The target was a putative restriction endonuclease domain-containing protein from a Gemmatimonadota bacterium.

Target sequence: MFRGVETSPLLTAEEVERISLPGKQVELVRGRLVVREPPGTWHGAIAAKLAYYLGDFVYRDELGLVFAQDTGFKIAADPDTVRAPDVAFVARERAGLVRARGYAALAPDLLAEILSPDDAPA

Starting minibinder sequence: MISEKSRVIVLIDPSFYGGNSEPILENEELRKEQFELAKAKDAEGIKKFYEKHVGIKPDEINSILLKLLFLLVDVIISVRDNILR

Here is the predicted structure of the unmutated complex.
Amino acid sequence: MFRGVETSPLLTAEEVERISLPGKQVELVRGRLVVREPPGTWHGAIAAKLAYYLGDFVYRDELGLVFAQDTGFKIAADPDTVRAPDVAFVARERAGLVRARGYAALAPDLLAEILSPDDAPA
Amino acid sequence: MISEKSRVIVLIDPSFYGGNSEPILENEELRKEQFELAKAKDAEGIKKFYEKHVGIKPDEINSILLKLLFLLVDVIISVRDNILR
Repeated sequence: MFRGVETSPLLTAEEVERISLPGKQVELVRGRLVVREPPGTWHGAIAAKLAYYLGDFVYRDELGLVFAQDTGFKIAADPDTVRAPDVAFVARERAGLVRARGYAALAPDLLAEILSPDDAPA
Repeated sequence: MISEKSRVIVLIDPSFYGGNSEPILENEELRKEQFELAKAKDAEGIKKFYEKHVGIKPDEINSILLKLLFLLVDVIISVRDNILR
């Protein structure tokens, strides 16, 4: 067993669940906290449309669950990684892993990420 | 005015283990390749792409995931066309 190996403390998903940063988006990448500003209105509109059409297809045939922005998924452990994709899908056979509280310990089966647009002069 | 271009990526992350899609997320050339394959609805191309770059066996990408990927890319194209005005 190592002693004195911690060059810097790493966070767990459970610790991040207890962090409250109002008005911010929080992820965990290999034990390190990543804090982001909320997306702009354009980003939100695209995310909502993707979730709407994905949900329409998925729920008609009960294929699984669709998740909107700010849903965290614990996709790696030791050190922990928790990602919050803009839109996510989890297939029906894994939907039982979804928890009423906290991050589900699974990677989505499919996700969409909306990247920042090219710079526009301000 | 919002930028005239918006980049949205859709990823199949069926690794069940997380993290395996990072090569795609971090590589613009790979994201473009996937997008063009999905736009063309090239199911076999998508399977080969994920096997080569993510290590997912082709039979782990089922028809449902392919349909969802193609749906989302079509939605992205439609949204971009309506927005770039």

All structures were modelled, and every effect on binding is a prediction, not a measurement.

## Candidate 1: position 8

Val8→Ile was predicted to be neutral for binding. In the binder's first strand, Val8 rested against target Ile114. The longer isoleucine also reached target Ile46 as the pose shifted, but the added contact brought no clear benefit. The starting design remained the parent, the design on which the next mutation was made.

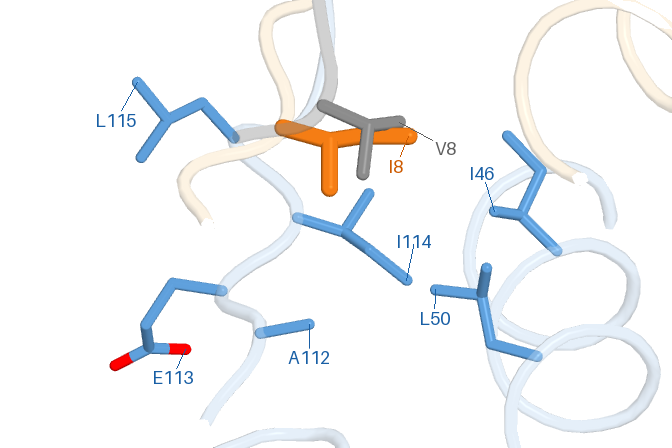
Val8→Ile near target Ile46 and Ile114, with the old side chain gray, the new one orange and target residues blue. These views use one predicted model apiece and draw its polar contacts as dashes; the text follows the consensus of the predictions, so the two can differ.

## Candidate 2: position 6

In the Ser6→Glu mutant, predicted binding was preserved. The binder's loop serine had only grazed target Trp42, Ile46 and Leu115, and glutamate made no lasting contact, so there was apparently little to lose. Binder Tyr17 picked up a contact with target Ile75. The parent was kept.

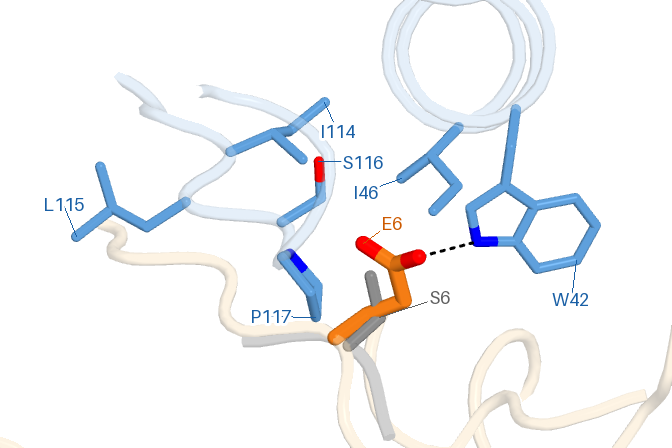
Ser6→Glu with target Trp42, Ile46 and Leu115.

## Candidate 3: position 16

Modelled binding under Phe16→Leu was essentially unchanged, and the mutation was not adopted. Leucine in this binder loop kept phenylalanine's contact with target Arg94 and added one with Asp109. The aromatic ring therefore seemed dispensable.

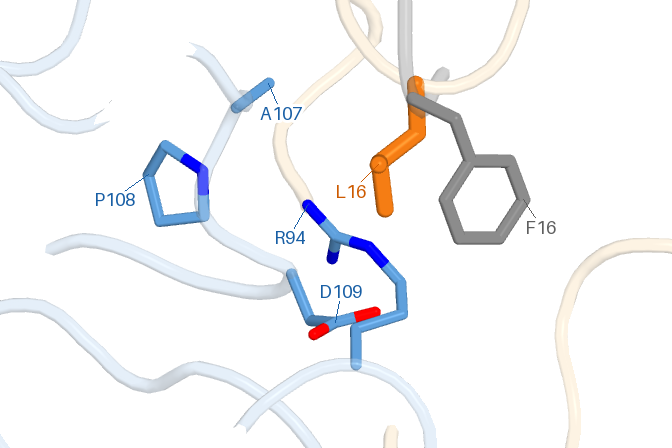
Phe16→Leu with target Arg94 and Asp109.

## Candidate 4: positions 10 and 16

When Val10→His and Phe16→Asp were introduced, the predicted complex was far weaker, and the pair was discarded. Binder Val10 had lain against target Leu110, and Phe16 against Arg94. The mutant could not be placed reliably on the target. Replacing nonpolar side chains with polar ones was a plausible cause, but neither mutation was tested alone.

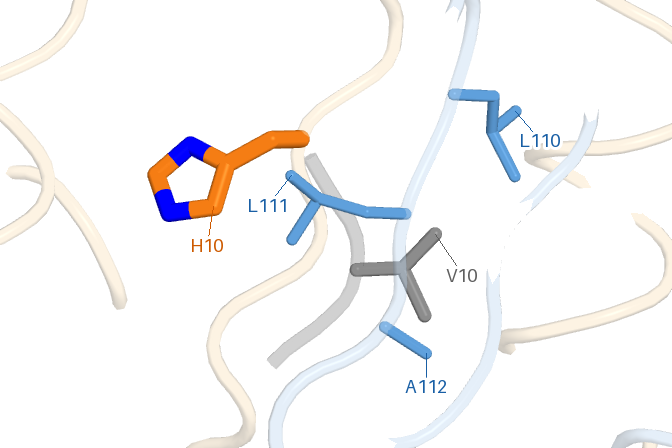
Val10→His, laid onto the parent's pose, with target Leu110, Leu111 and Ala112.

## Candidate 5: positions 13 and 17

Asp13→Ile with Tyr17→Asn seemed to hurt binding in the model, so the parent stood. Just past the binder's first strand, Asp13 had formed a backbone hydrogen bond with target Asp109. Isoleucine traded this for packing against target Leu111, while neither residue at binder position 17 made steady contact. The binder's Arg7 also lost its packing on target Leu115, and its Glu22 a salt bridge to target Arg83, suggesting a disturbance beyond the mutated loop positions.

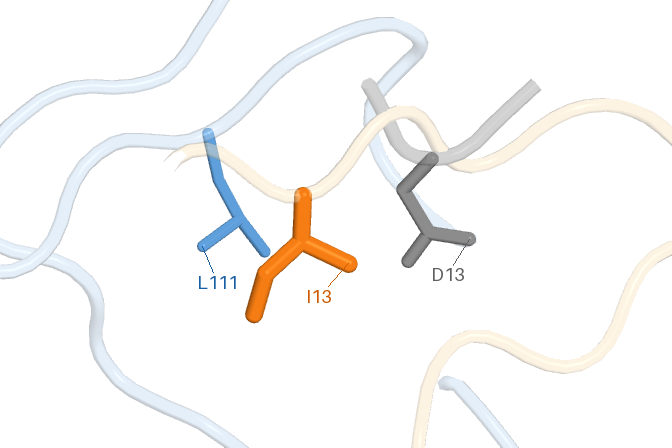
Asp13→Ile near target Leu111, with the parent laid onto the new pose.

## Candidate 6: positions 11 and 65

For Leu11→Lys with Leu65→Ala, the prediction was unfavorable, and neither was kept. Lysine preserved the binder strand's backbone hydrogen bond to target Leu111 but lost the side-chain packing. In the binder's third helix, alanine still touched target Asp109 but no longer reached Phe89. Binder Ile64 moved onto that ring, apparently without making up for the lost hydrophobic contacts. Binder Asp13's backbone bond and Arg7's packing also disappeared.

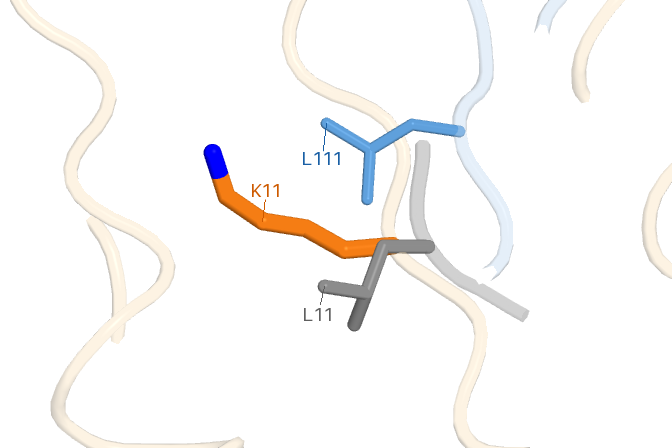
Leu11→Lys beside target Leu111.

## Candidate 7: positions 65 and 72

Leu65→Phe with Leu72→Met was predicted to be strongly unfavorable and was dropped. These leucines of the binder's third helix had covered target Phe89 and Asp109, and target Leu50 and Leu54, respectively. No dependable pose emerged for the mutant. Both replacements were hydrophobic, so shape may have mattered at one or both sites.

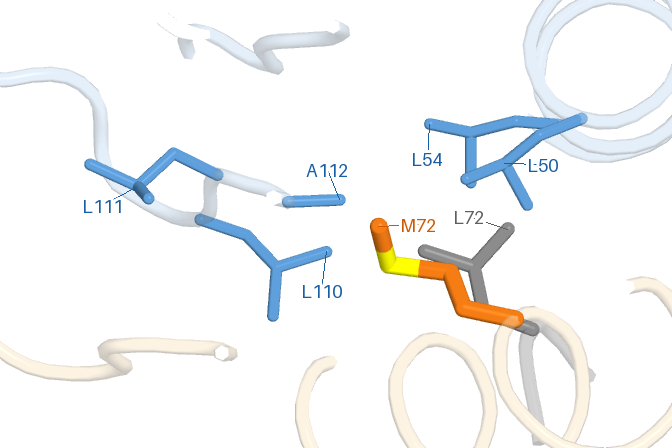
Leu72→Met with target Leu50, Leu54 and Leu110.

## Candidate 8: position 6

The Ser6→Ala mutant retained the parent's predicted binding and did not replace it. Alanine merely brushed target Ile46, Leu115 and Pro117. Binder Val8 gained a contact with target Leu50, while binder Arg7 lost its packing on Leu115. As with glutamate, the result suggested that the serine hydroxyl contributed little.

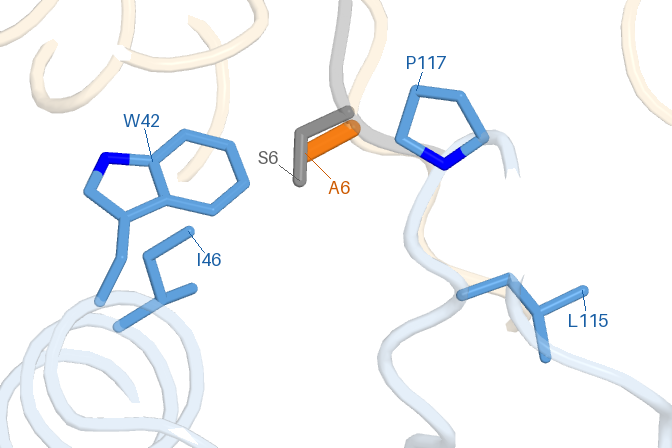
Ser6→Ala with target Trp42, Ile46, Leu115 and Pro117.

## Candidate 9: position 69

Binding under Leu69→Ser was predicted to be impaired, and leucine stayed. Both residues only skimmed target Leu110, so direct contact did not explain the result. However, binder Ile76 came away from target Leu50, and the salt bridge from binder Glu22 to target Arg83 was lost. Leucine may have supported the third helix, a role that small, polar serine would fill poorly.

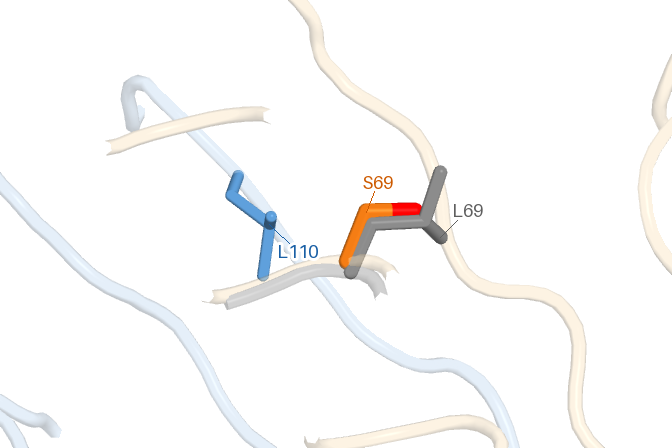
Leu69→Ser near target Leu110.

## Candidate 10: positions 2 and 83

When Ile2→Leu and Ile83→Met were introduced, the modelled complex was about as tight as before, and the parent was retained. Both isoleucines, near opposite ends of the binder, had touched target Trp42. Methionine kept that contact but leucine did not, and binder Ile76 left target Leu50. This edge of the interface appeared tolerant.

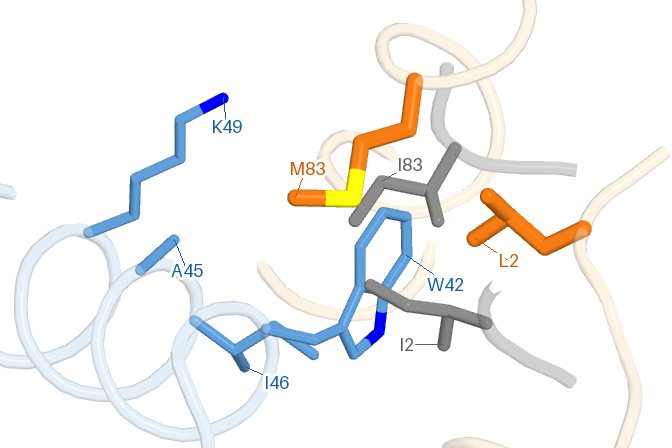
Ile2→Leu and Ile83→Met with target Trp42, Ala45, Ile46 and Lys49.

## Candidate 11: position 18

Gly18→Thr seemed to help predicted binding, and this candidate became the parent. Neither residue in this binder loop made steady contact with the target. The pose shifted, and binder Glu22 lost its salt bridge to target Arg83. Threonine restricts the backbone more than glycine does and may have steadied the loop, but the contacts themselves did not explain the gain.

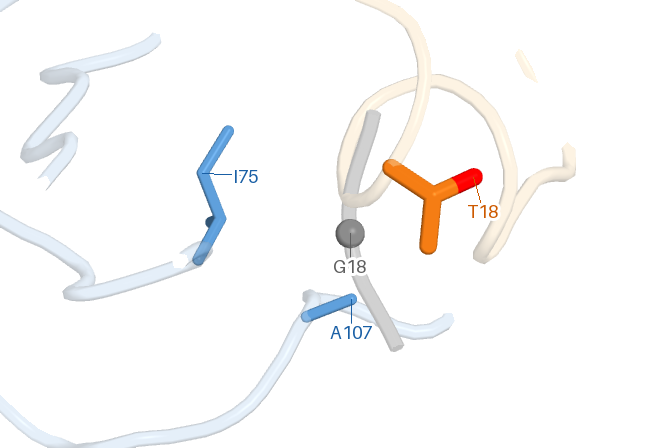
Gly18→Thr with target Ile75 and Ala107.

## Candidate 12: positions 7 and 9

For Arg7→Glu with Ile9→Val, the prediction was favorable, and both were carried forward. In the parent's shifted pose, binder Arg7 had no steady contact and Ile9 only grazed target Leu111 and Glu113. After another shift, Glu7 formed a backbone hydrogen bond with target Leu115 and Val9 one with Glu113, and both packed against Leu115. Recovering this strand pairing probably outweighed binder Val79's lost contact with target Ile46, although neither mutation could be credited alone.

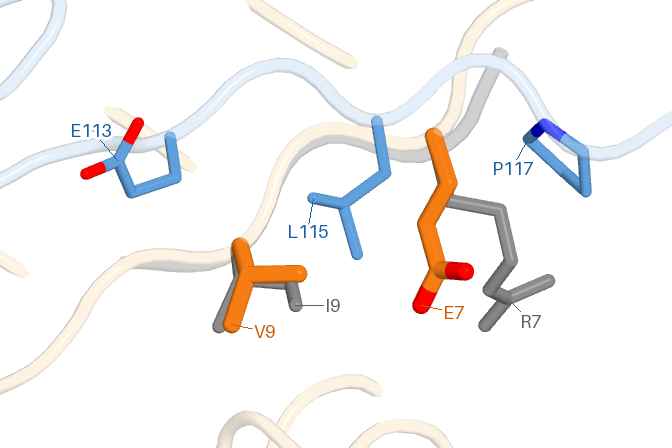
Arg7→Glu and Ile9→Val with target Glu113, Leu115 and Pro117.

## Candidate 13: positions 7 and 31

Glu7→Thr with Arg31→Tyr was predicted to be unfavorable and was set aside. Threonine kept the backbone bond to target Leu115, but neither new side chain packed against that leucine. Binder Glu7 and the first helix's Arg31 had both done so, presumably through their long aliphatic stems. New contacts from binder Leu25 to target Glu113 and binder Leu72 to target Leu50 did not appear to compensate.

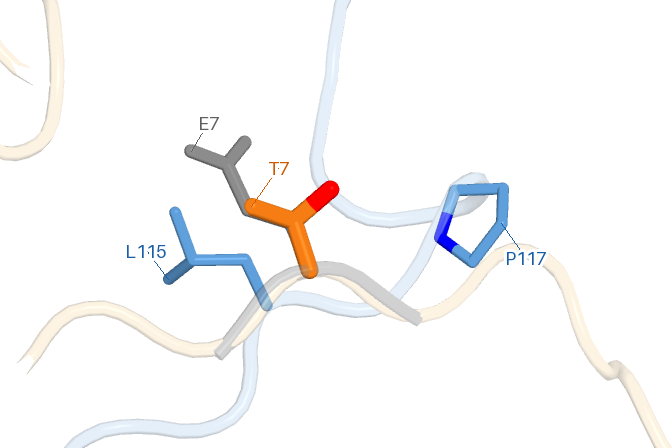
Glu7→Thr with target Leu115 and Pro117.

## Candidate 14: positions 9 and 16

In the mutant carrying Val9→Asn and Phe16→Tyr, predicted binding was diminished, leaving the parent in place. Asparagine held the backbone bond to target Glu113 but lost valine's packing on Leu115. Tyrosine gave up the contact that binder Phe16 now made with target Ile75. Either loss could have mattered, since the same new Leu25 and Leu72 contacts from the binder again brought no rescue.

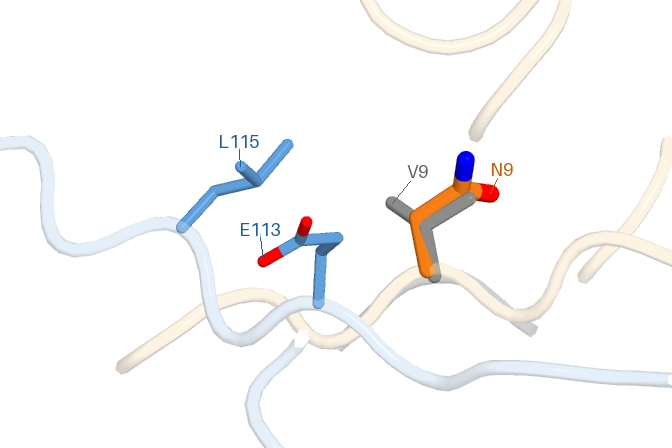
Val9→Asn with target Glu113 and Leu115.

## Candidate 15: positions 9 and 31

Modelled binding under Val9→Gln and Arg31→Leu was severely impaired, and the pair was rejected. Glutamine kept both the backbone bond to target Glu113 and the packing on Leu115, whereas leucine lost binder Arg31's contact with Leu115. That loss alone did not obviously explain so large an effect. Glutamine's polar amide and lower strand preference may also have contributed.

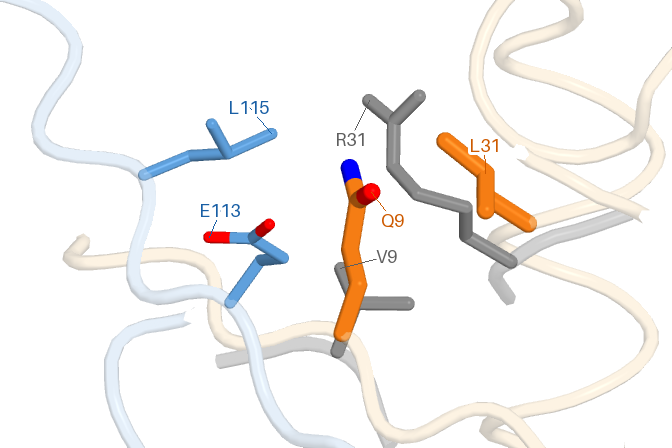
Val9→Gln and Arg31→Leu with target Glu113 and Leu115.

## Candidate 16: positions 17 and 22

When Tyr17→Ile and Glu22→Asp were introduced, the predicted complex was tighter, and this candidate became the parent. Binder Tyr17 had lain against target Ile75, Leu106 and Ala107, while Glu22 made no steady contact. Ile17 instead packed against target Arg83 and hydrogen-bonded to it through the backbone, and Asp22 formed a salt bridge with the same arginine. Binder Thr18 gained packing on target Ala76 and a backbone hydrogen bond to Thr81, and binder Val9 added packing on Glu113. Together, the mutations seemed to seat the loop better.

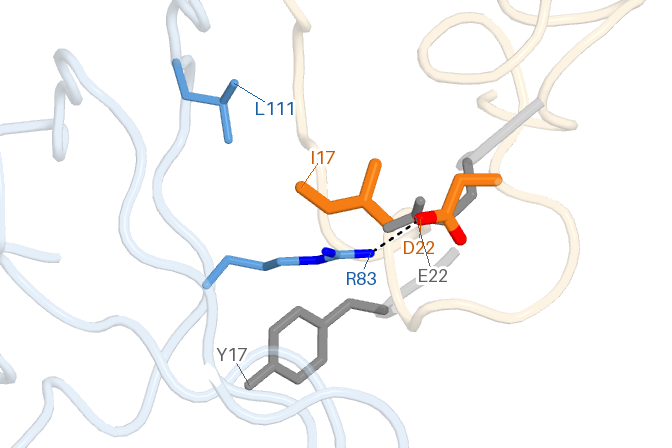
Tyr17→Ile and Glu22→Asp with target Arg83 and Leu111, with the parent laid onto the new pose.

## Candidate 17: position 10

Val10→Ile seemed neutral for predicted binding and was not adopted. Both β-branched side chains rested on target Leu110 from the binder's first strand, so the extra carbon apparently fitted without adding much.

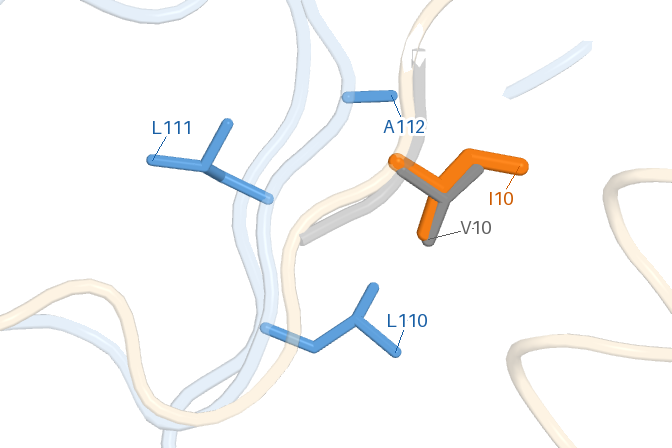
Val10→Ile with target Leu110, Leu111 and Ala112.

## The final design and the target's preferences

Candidate 16 was the best design overall, combining Arg7→Glu, Ile9→Val, Tyr17→Ile, Gly18→Thr and Glu22→Asp. Its predicted binding was far better than that of the starting design, and its interface was modelled with confidence.

Final sequence: MISEKSEVVVLIDPSFITGNSDPILENEELRKEQFELAKAKDAEGIKKFYEKHVGIKPDEINSILLKLLFLLVDVIISVRDNILR

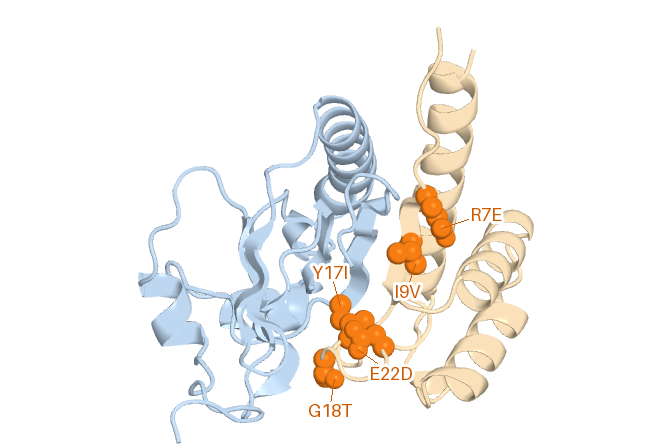
The final complex, with the target pale blue, the binder pale orange and the side chains that differ from the start as orange spheres.

The predictions favored a binder strand whose backbone, at positions 7, 9 and 11 and the following Asp13, paired with target Leu115, Glu113, Leu111 and Asp109. Valine or isoleucine suited binder positions 8 and 10, and leucine position 11. Binder Glu7, Val9 and Arg31 together covered target Leu115.

The favored third helix presented Leu65, Leu68, Leu71, Leu72 and Val75 to the target's hydrophobic surface of Leu50, Tyr53, Leu54, Phe57, Val58 and Phe89, with binder Leu69 probably in support. In the binder's loop, Ile17, Thr18 and acidic Asp22 suited the region around target Thr81 and Arg83.

The predictions argued against serine at binder position 69 and, from paired mutations only, against polar residues at positions 9 to 11, replacing Asp13 or Arg31, and reshaping the leucines at 65 and 72.